Client: The target is an ABM domain-containing protein.

Target sequence: MSEIINLQATFIPNEGESFRVKLALDIAIEQVVEEAGCIQYEITEESNDKIVLTEQWASKEDLDAHSKGIAVQDLNESLSALLAEPVKLERS

Starting nanobody, numbered sequentially along its chain: EVQLVESGGGLVQPGRSLTLSCAASGFSVELYRMGWYRQAPGKQRELVAAIYSDDTEYADSVKGRFTISRDNAKNSIYLQMNSLRPEDTALYYCAAKTYYFGGKYWGQGTQVTVSS

Predicted complex (target, then binder):
């Protein structure tokens, strides 16, 4: 049986790009909340220097599908050239 | 903070075996695409092996000789290197990347030298 997965993803925008990163994430959230097994996918912290996305997935299989899905692909395209650091993803 | 620490490098004779380890902290290795890269003097850094979810990838030059593995309980990845050749001589780096856009996190590297 599956184990629920709790995650936080941290995005560090380039100077002056936090609005664009937030916009890209808002668009992705609208798509991801419809994906199988998505329990939570929302911004829980935002500032000029950092945006934290909190995620909860019903199973590892659902998370794996999400990681390879269209919403993540589209988000990654939008994030091009907007981030100062690699995205940090961690269990919460 | 994210840290990757490689170990297990050394000087070995051709035909012998060596196991590299990469201990990760600040994130769970099962969530990341983890990889081993190598860079020989005067050459570009190249992918050796990578692991993500149930998938593994190998450079053609090491296929059948090297094996990447992941131990989630120890939060580590390994590279088993068999039938070593002088051309495997390089600085070997551990790398980690999420499925989100961005660069990779890198370790400092561990030297492998294959010589008579």
């Amino acid at each position: 049986m599956s184990e629920i997965i709790n995650l936080q993803a941290t995005f560090i925008p380039n100077e002056g790009e936090s609005f664009r990163v937030k916009l890209a994430l808002d668009i992705a959230i609208e798509q991801v909340v419809e994906e199988a097994g998505c329990i939570q996918y929302e911004i829980t912290e935002e500032s000029n220097d950092k945006i934290v996305l909190t995620e909860q997935w019903a199973s590892k299989e659902d998370l794996d599908a999400h990681s390879k899905g269209i919403a993540v692909q589209d988000l990654n395209e939008s994030l091009s050239a907007l981030l100062a650091e690699p995205v940090k993803l961690e269990r919460s | 903070e994210v840290q990757l620490v490689e170990s297990g490098g050394g000087l070995v004779q051709p035909g012998r075996s060596l196991t590299l380890s990469c201990a990760a902290s600040g994130f769970s290795v099962e969530l990341y695409r983890m990889g081993w890269y190598r860079q020989a003097p005067g050459k570009q850094r190249e992918l050796v092996a990578a692991i993500y979810s149930d998938d593994t990838e190998y450079a053609d030059s090491v296929k059948g000789r090297f094996t990447i593995s992941r131990d989630n309980a120890k939060n580590s990845i390994y590279l088993q290197m068999n039938s070593l050749r002088p051309e495997d001589t390089a600085l070997y780096y551990c790398a980690a990347k999420t499925y989100y856009f961005g660069g990779k996190y890198w370790g400092q590297g561990t030297q492998v030298t294959v010589s008579s």

Consultant: All structures and binding effects here are computed predictions rather than measurements.

Client: The first trial makes the binder replacements L31->V, Y99->V and Y105->H. What happens?

Consultant: Together they are predicted to be strongly deleterious. Originally, L31 rests against target L7, E90 and R91, Y99 against target H66, S67, V72 and L89, and Y105 against target P86. All three side chains shrink, plausibly leaving those surfaces poorly covered, but the variant cannot be placed reliably, so its contacts are unknown.

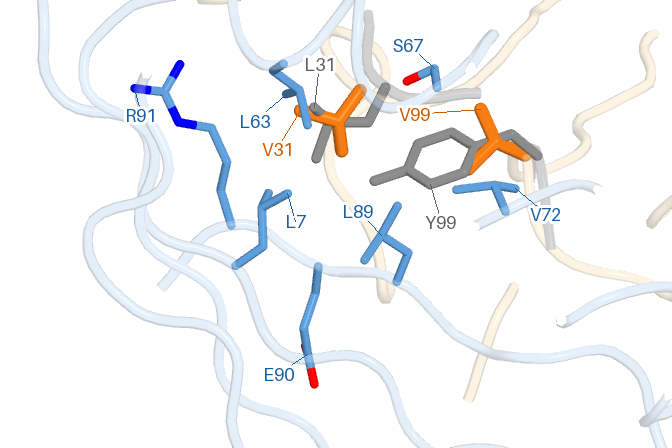
Binder Y99->V and L31->V near target L7, S67, L89 and R91, with old side chains gray, new ones orange and target residues blue. Here and below, any dashes link polar atoms that lie close in one sampled model; a bond that most other predictions lack is treated as absent in the text.

Client: What about G26->R, E30->V and Y105->W?

Consultant: The modelled interface deteriorates sharply. V30 gives up the salt bridge to target R91. W105 still lies against target P86 but lacks the tyrosine's hydrogen bond to its backbone. R26, like the glycine, only grazes target K88 and E90. The lost polar contacts may matter, though no replacement is isolated.

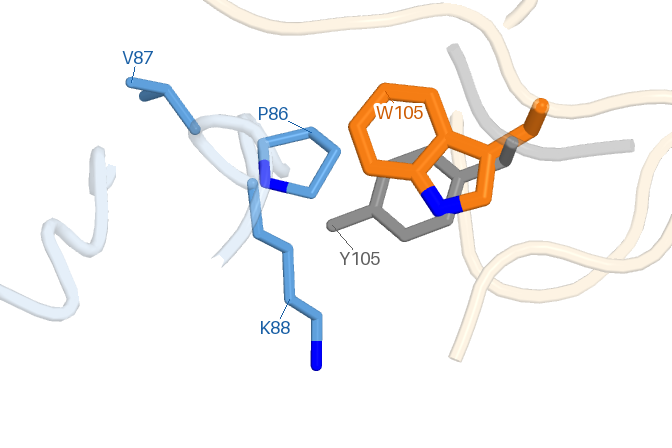
Binder Y105->W beside target P86, V87 and K88.

Client: How do Y52->D and K104->L fare?

Consultant: This variant is predicted to bind more weakly. Y52 hydrogen-bonds to target S67 and leans on target K68, whereas the short aspartate keeps no consistent contact. Binder position 104 has no stable partner before or after, so losing the tyrosine is the likelier cause.

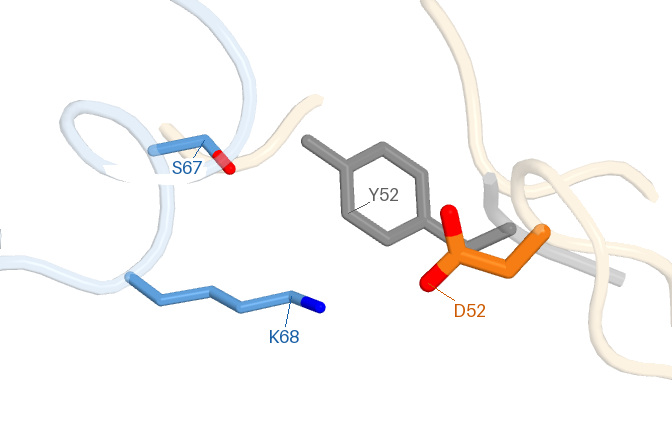
Binder Y52->D beside target S67 and K68.

Client: And S28->W with T98->M?

Consultant: The pair is predicted to be highly deleterious. S28 only brushes target R91, while T98 sits against target L89. Both replacements add bulk that may be hard to accommodate, but there is no dependable model of the new complex to confirm this.

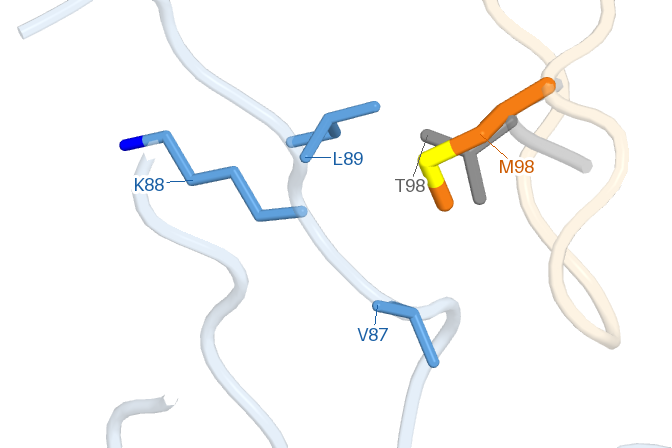
Binder T98->M near target V87, K88 and L89.

Client: What does E30->Y do alone?

Consultant: It is predicted to be neutral. The salt bridge to target R91 disappears, and the tyrosine settles against target K60 instead. Lysine's long hydrocarbon stem can support a ring, which may make up for the lost charge pair.

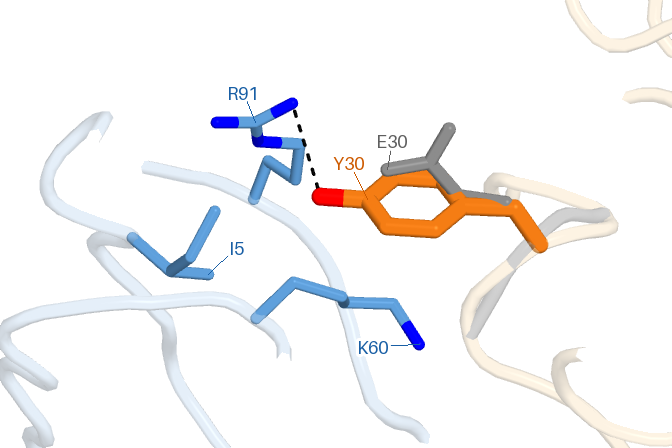
Binder E30->Y with target I5, K60 and R91.

Client: And E30->D at the same position?

Consultant: The modelled interface is about as good as before. Aspartate is one carbon shorter but still forms the salt bridge to target R91, so this CDR1 position seems tolerant. The starting sequence remains the working design.

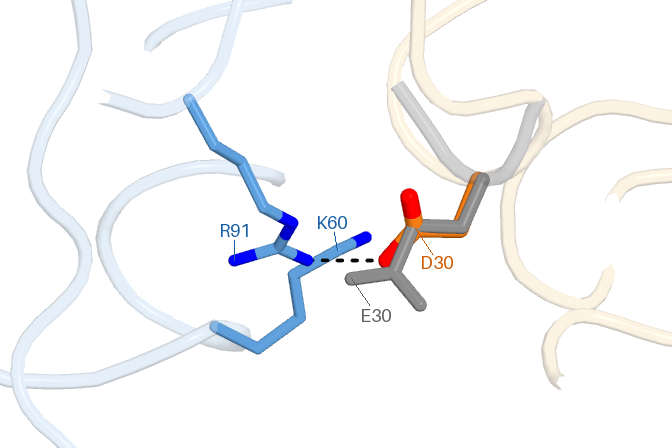
Binder E30->D with target K60 and R91.

Client: The next trial combines Y32->H and Y99->I.

Consultant: Binding is predicted to be much weaker. Y32 lies against target L89 and hydrogen-bonds to its backbone, while Y99 spans from that strand to helical target residues H66, S67 and V72. Histidine and branched isoleucine may lack the reach, although the variant's placement is too uncertain to tell.

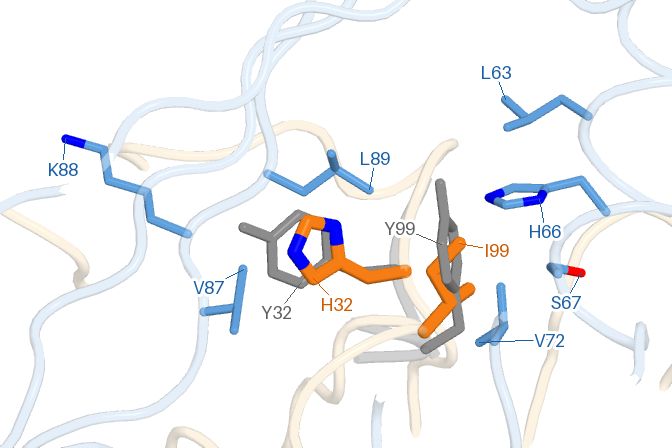
Binder Y99->I and Y32->H near target H66, S67, V72 and L89.

Client: What comes of S28->E and F101->G?

Consultant: The modelled interface improves greatly, and this becomes the working design. Where serine hardly reaches target R91, E28 lies along it and forms a salt bridge. G101 sheds the ring's contacts with target N76, L79 and S80 but keeps the backbone hydrogen bond to N76, and binder Y99 gains a hydrogen bond to target E55. The new charge pair and a less crowded CDR3 could both contribute.

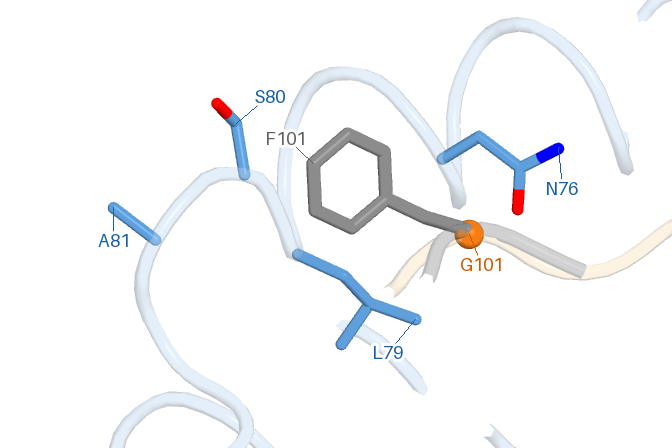
Binder F101->G beside target N76, L79 and S80.

Client: Suppose E28->S and G101->F reverse those changes, alongside K104->D?

Consultant: That is predicted to be strongly deleterious. S28 trades the salt bridge for hydrogen bonds to the target backbone at L89 and R91. F101 again meets target N76 and S80 and adds a backbone bond to target V87, while D104 has no lasting partner. Meanwhile, binder Y52 and D55 lose their hold on target K68. The added contacts apparently cannot offset the losses.

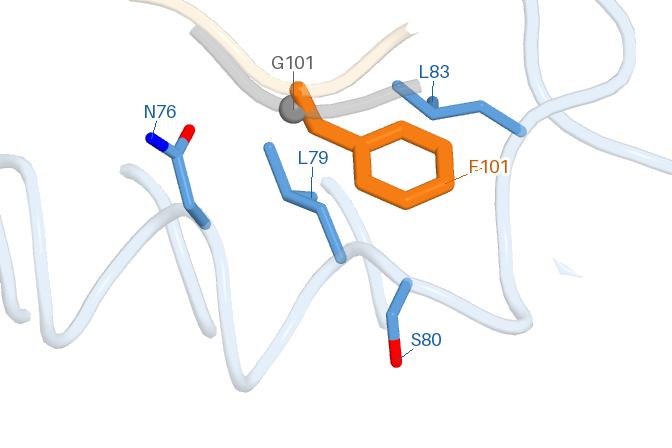
Binder G101->F near target N76, L79, S80 and L83.

Client: How does L31->F do by itself?

Consultant: The prediction is neutral, so it is not kept. Phenylalanine retains target L7 and R91, leaves E90, and reaches target I5, K60 and L63. This partly hydrophobic patch seems to have room for a ring, but wider contact brings no clear predicted gain.

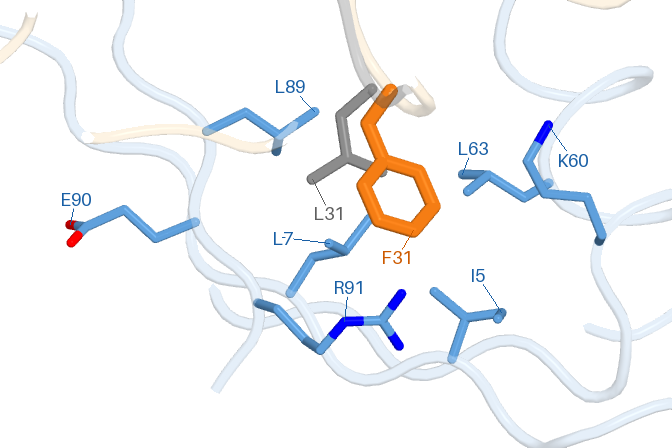
Binder L31->F among target I5, L7, K60, L63 and R91.

Client: What about E28->S with Y99->W?

Consultant: The design is predicted to bind far more weakly. S28 loses the salt bridge to target R91. W99 keeps target L63, S67 and L89 and reaches L7 and V72, but forfeits the contact with target H66 and the hydrogen bond to target E55. Either replacement could be responsible, though this trial and the earlier one removing E28 both fare badly.

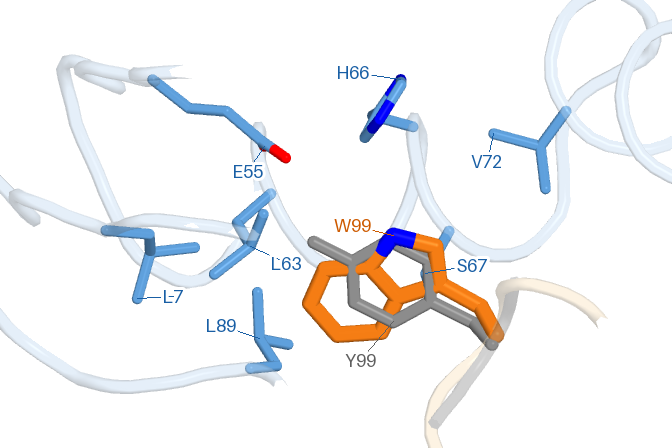
Binder Y99->W among target L7, E55, L63, H66 and V72.

Client: And D55->E with G101->L?

Consultant: The modelled interface deteriorates. The binder's new glutamate preserves the salt bridge to target K68. L101 keeps the backbone bond to target N76 and adds side-chain contact with N76 and S80, much as phenylalanine does. Bulk may be unwelcome against this helix, but the longer acid could also carry a cost.

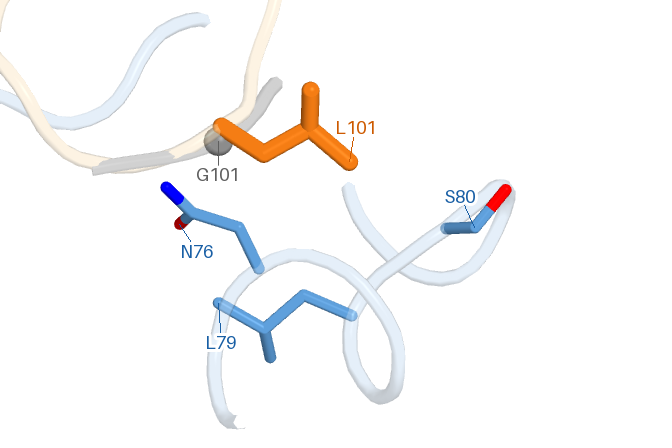
Binder G101->L beside target N76, L79 and S80.

Client: What is the effect of G102->S?

Consultant: It is predicted to be beneficial and joins the working design. Glycine only skims target L83, and serine has no persistent target contact, so direct contacts do not explain the gain. However, binder Y100 now nestles against target L53 and E55 and hydrogen-bonds to target H66. Serine is less flexible than glycine and may steady the loop in a shape that seats Y100 better.

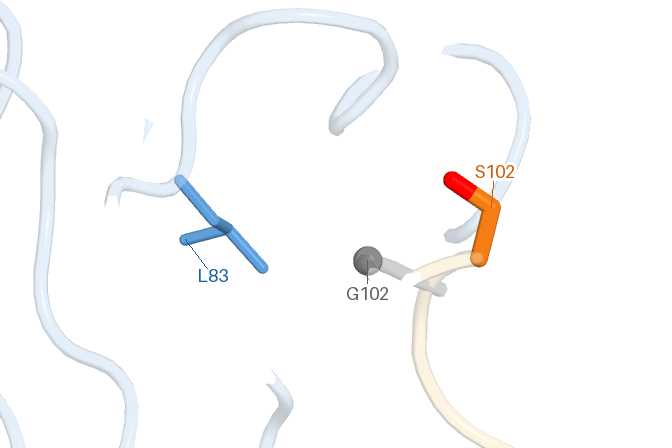
Binder G102->S near target L83.

Client: On that background, what do Y32->L, T98->V and Y100->V do?

Consultant: The modelled interface deteriorates severely. Y100 fills a pocket lined by target A9, F11, L53, V72, L75 and V87, with hydrogen bonds to target Y41, E55 and H66. Valine, short and without a hydroxyl, keeps only F11 and V87. L32 loses the tyrosine's grip on target L89, although V98 still touches that residue. The nanobody also shifts on the target, and binder E30 loses its salt bridge to target R91. Removing the two tyrosines probably does most of the damage, but their shares cannot be separated.

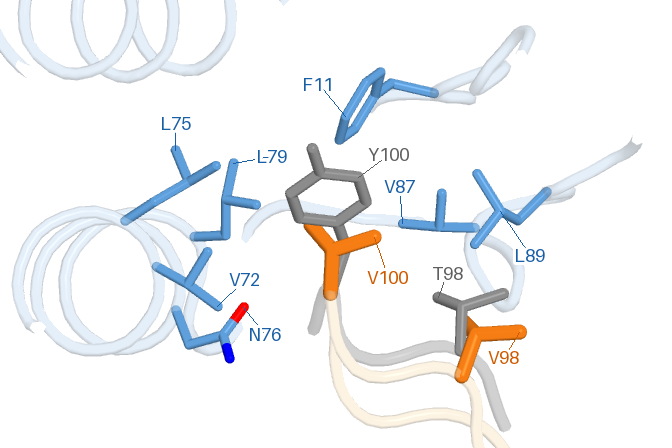
Binder Y100->V and T98->V near target F11, V72, L75, V87 and L89.

Client: How do L31->F and K104->T perform?

Consultant: They are predicted to be deleterious. F31 again adds target I5, K60 and L63, and T104, like the lysine, scarcely meets target P86. Binder Y100 loses its contact with target L53, which hints at a disturbed CDR3, though the cause is unclear.

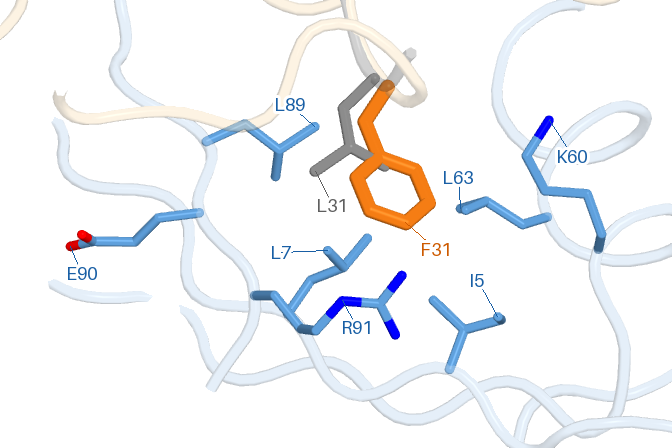
Binder L31->F beside target I5, L7, K60, L63 and R91.

Client: What happens with E30->Y, L31->F and Y99->M together?

Consultant: This variant is predicted to bind more tightly and becomes the working design. Y30 exchanges salt bridges with target K60 and R91 for a place against K60, and F31 spreads over the neighbouring patch around target I5, L7 and L63. M99 gives up target L89 and the hydrogen bond to target E55, but keeps L63, H66, S67 and the backbone bond to N76 while adding V72. Binder Y52 also gains a hydrogen bond to target D64. The two CDR1 replacements are each neutral alone on earlier backgrounds, so the gain may come from flexible methionine fitting the helical surface, or from the combination.

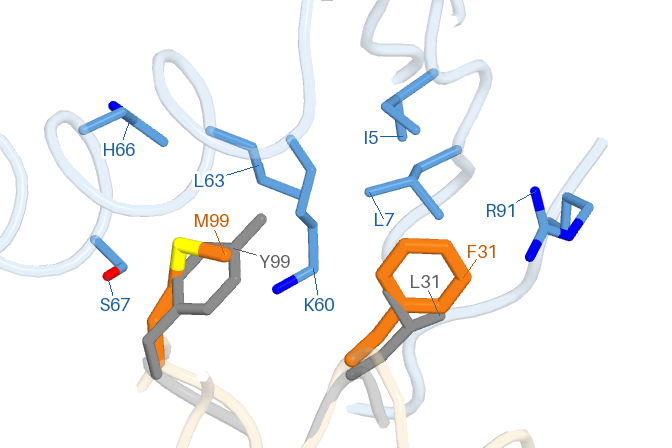
Binder Y99->M and L31->F among target I5, L7, K60, L63, H66 and S67.

Client: And Y30->L, Y52->K and T98->I?

Consultant: Much weaker binding is predicted. L30 stays against target K60. K52 forms a salt bridge to target D64 and keeps a hydrogen bond to S67, but lacks the ring's broad contact with D64, S67 and K68. I98 moves from target K88 and L89 to P86 and V87, and next to it binder M99 loses target H66 and V72. A new charge pair seems insufficient to make up for the lost ring and the altered CDR3 fit.

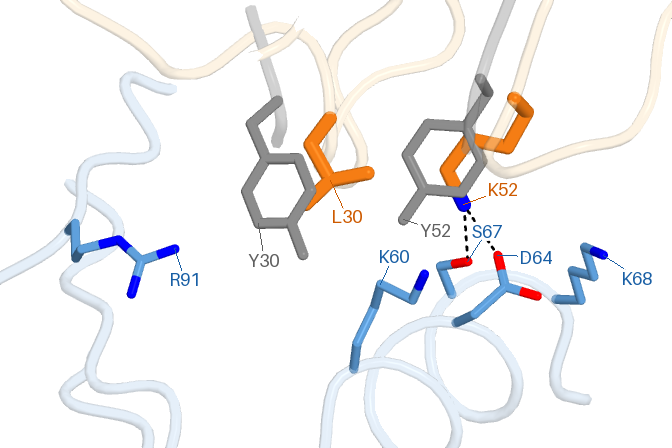
Binder Y52->K and Y30->L near target K60, D64, S67 and K68.

Client: What about Y32->R, S53->E and K104->T?

Consultant: These replacements are predicted to be highly deleterious. R32 hardly reaches target L89 and loses the hydrogen bond to its backbone. S53 hydrogen-bonds to target D64, whereas glutamate puts a negative charge beside that acid, a likely repulsion despite a new salt bridge to target K68. Binder Y52 also loses target S67, while T104 remains at the fringe near target P86. Both CDR1 and CDR2 may therefore contribute to the decline.

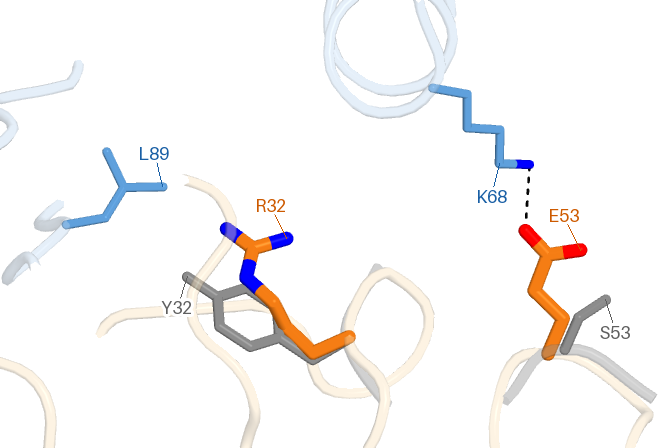
Binder Y32->R and S53->E near target K68 and L89, with the old binder overlaid on the new pose.

Client: Which design comes out best overall?

Consultant: It is the working design carrying S28->E, E30->Y, L31->F, Y99->M, F101->G and G102->S. Its interface is modelled with confidence, and it is predicted to bind far more tightly than the starting nanobody.

Final sequence: EVQLVESGGGLVQPGRSLTLSCAASGFEVYFYRMGWYRQAPGKQRELVAAIYSDDTEYADSVKGRFTISRDNAKNSIYLQMNSLRPEDTALYYCAAKTMYGSGKYWGQGTQVTVSS

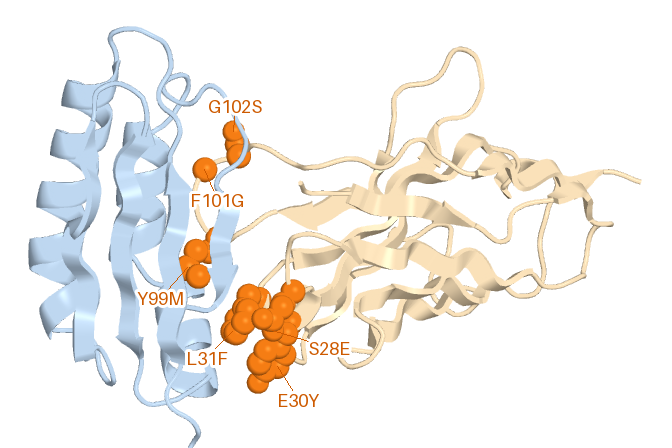
The whole final complex, with the target pale blue, the binder pale orange and the side chains that differ from the start as orange spheres.

Client: What does this target want from a binder?

Consultant: The predictions favor a tyrosine at binder position 100, with its ring in the hydrophobic pocket and its hydroxyl near target Y41, E55 and H66. Around it they favor threonine at 98, methionine or tyrosine at 99, glycine at 101 and serine at 102, with the loop's backbone bonded to target N76.

In CDR1, the preferred pattern is an acid at 28 facing target R91, while rings at 30 and 31 do well alongside M99. Tyrosines at binder 32, 52 and 105 each combine surface contact with hydrogen bonding, to target L89, the helix around S67, and P86 respectively. In CDR2, small polar S53 suits target D64, and acidic D55 pairs with target K68.

The predictions argue against replacing those tyrosines, putting short branched side chains at 99 or 100, adding bulk at 98 or 101, or placing an acid beside target D64. These warnings are inferred from combined replacements, so they are less certain for any single position.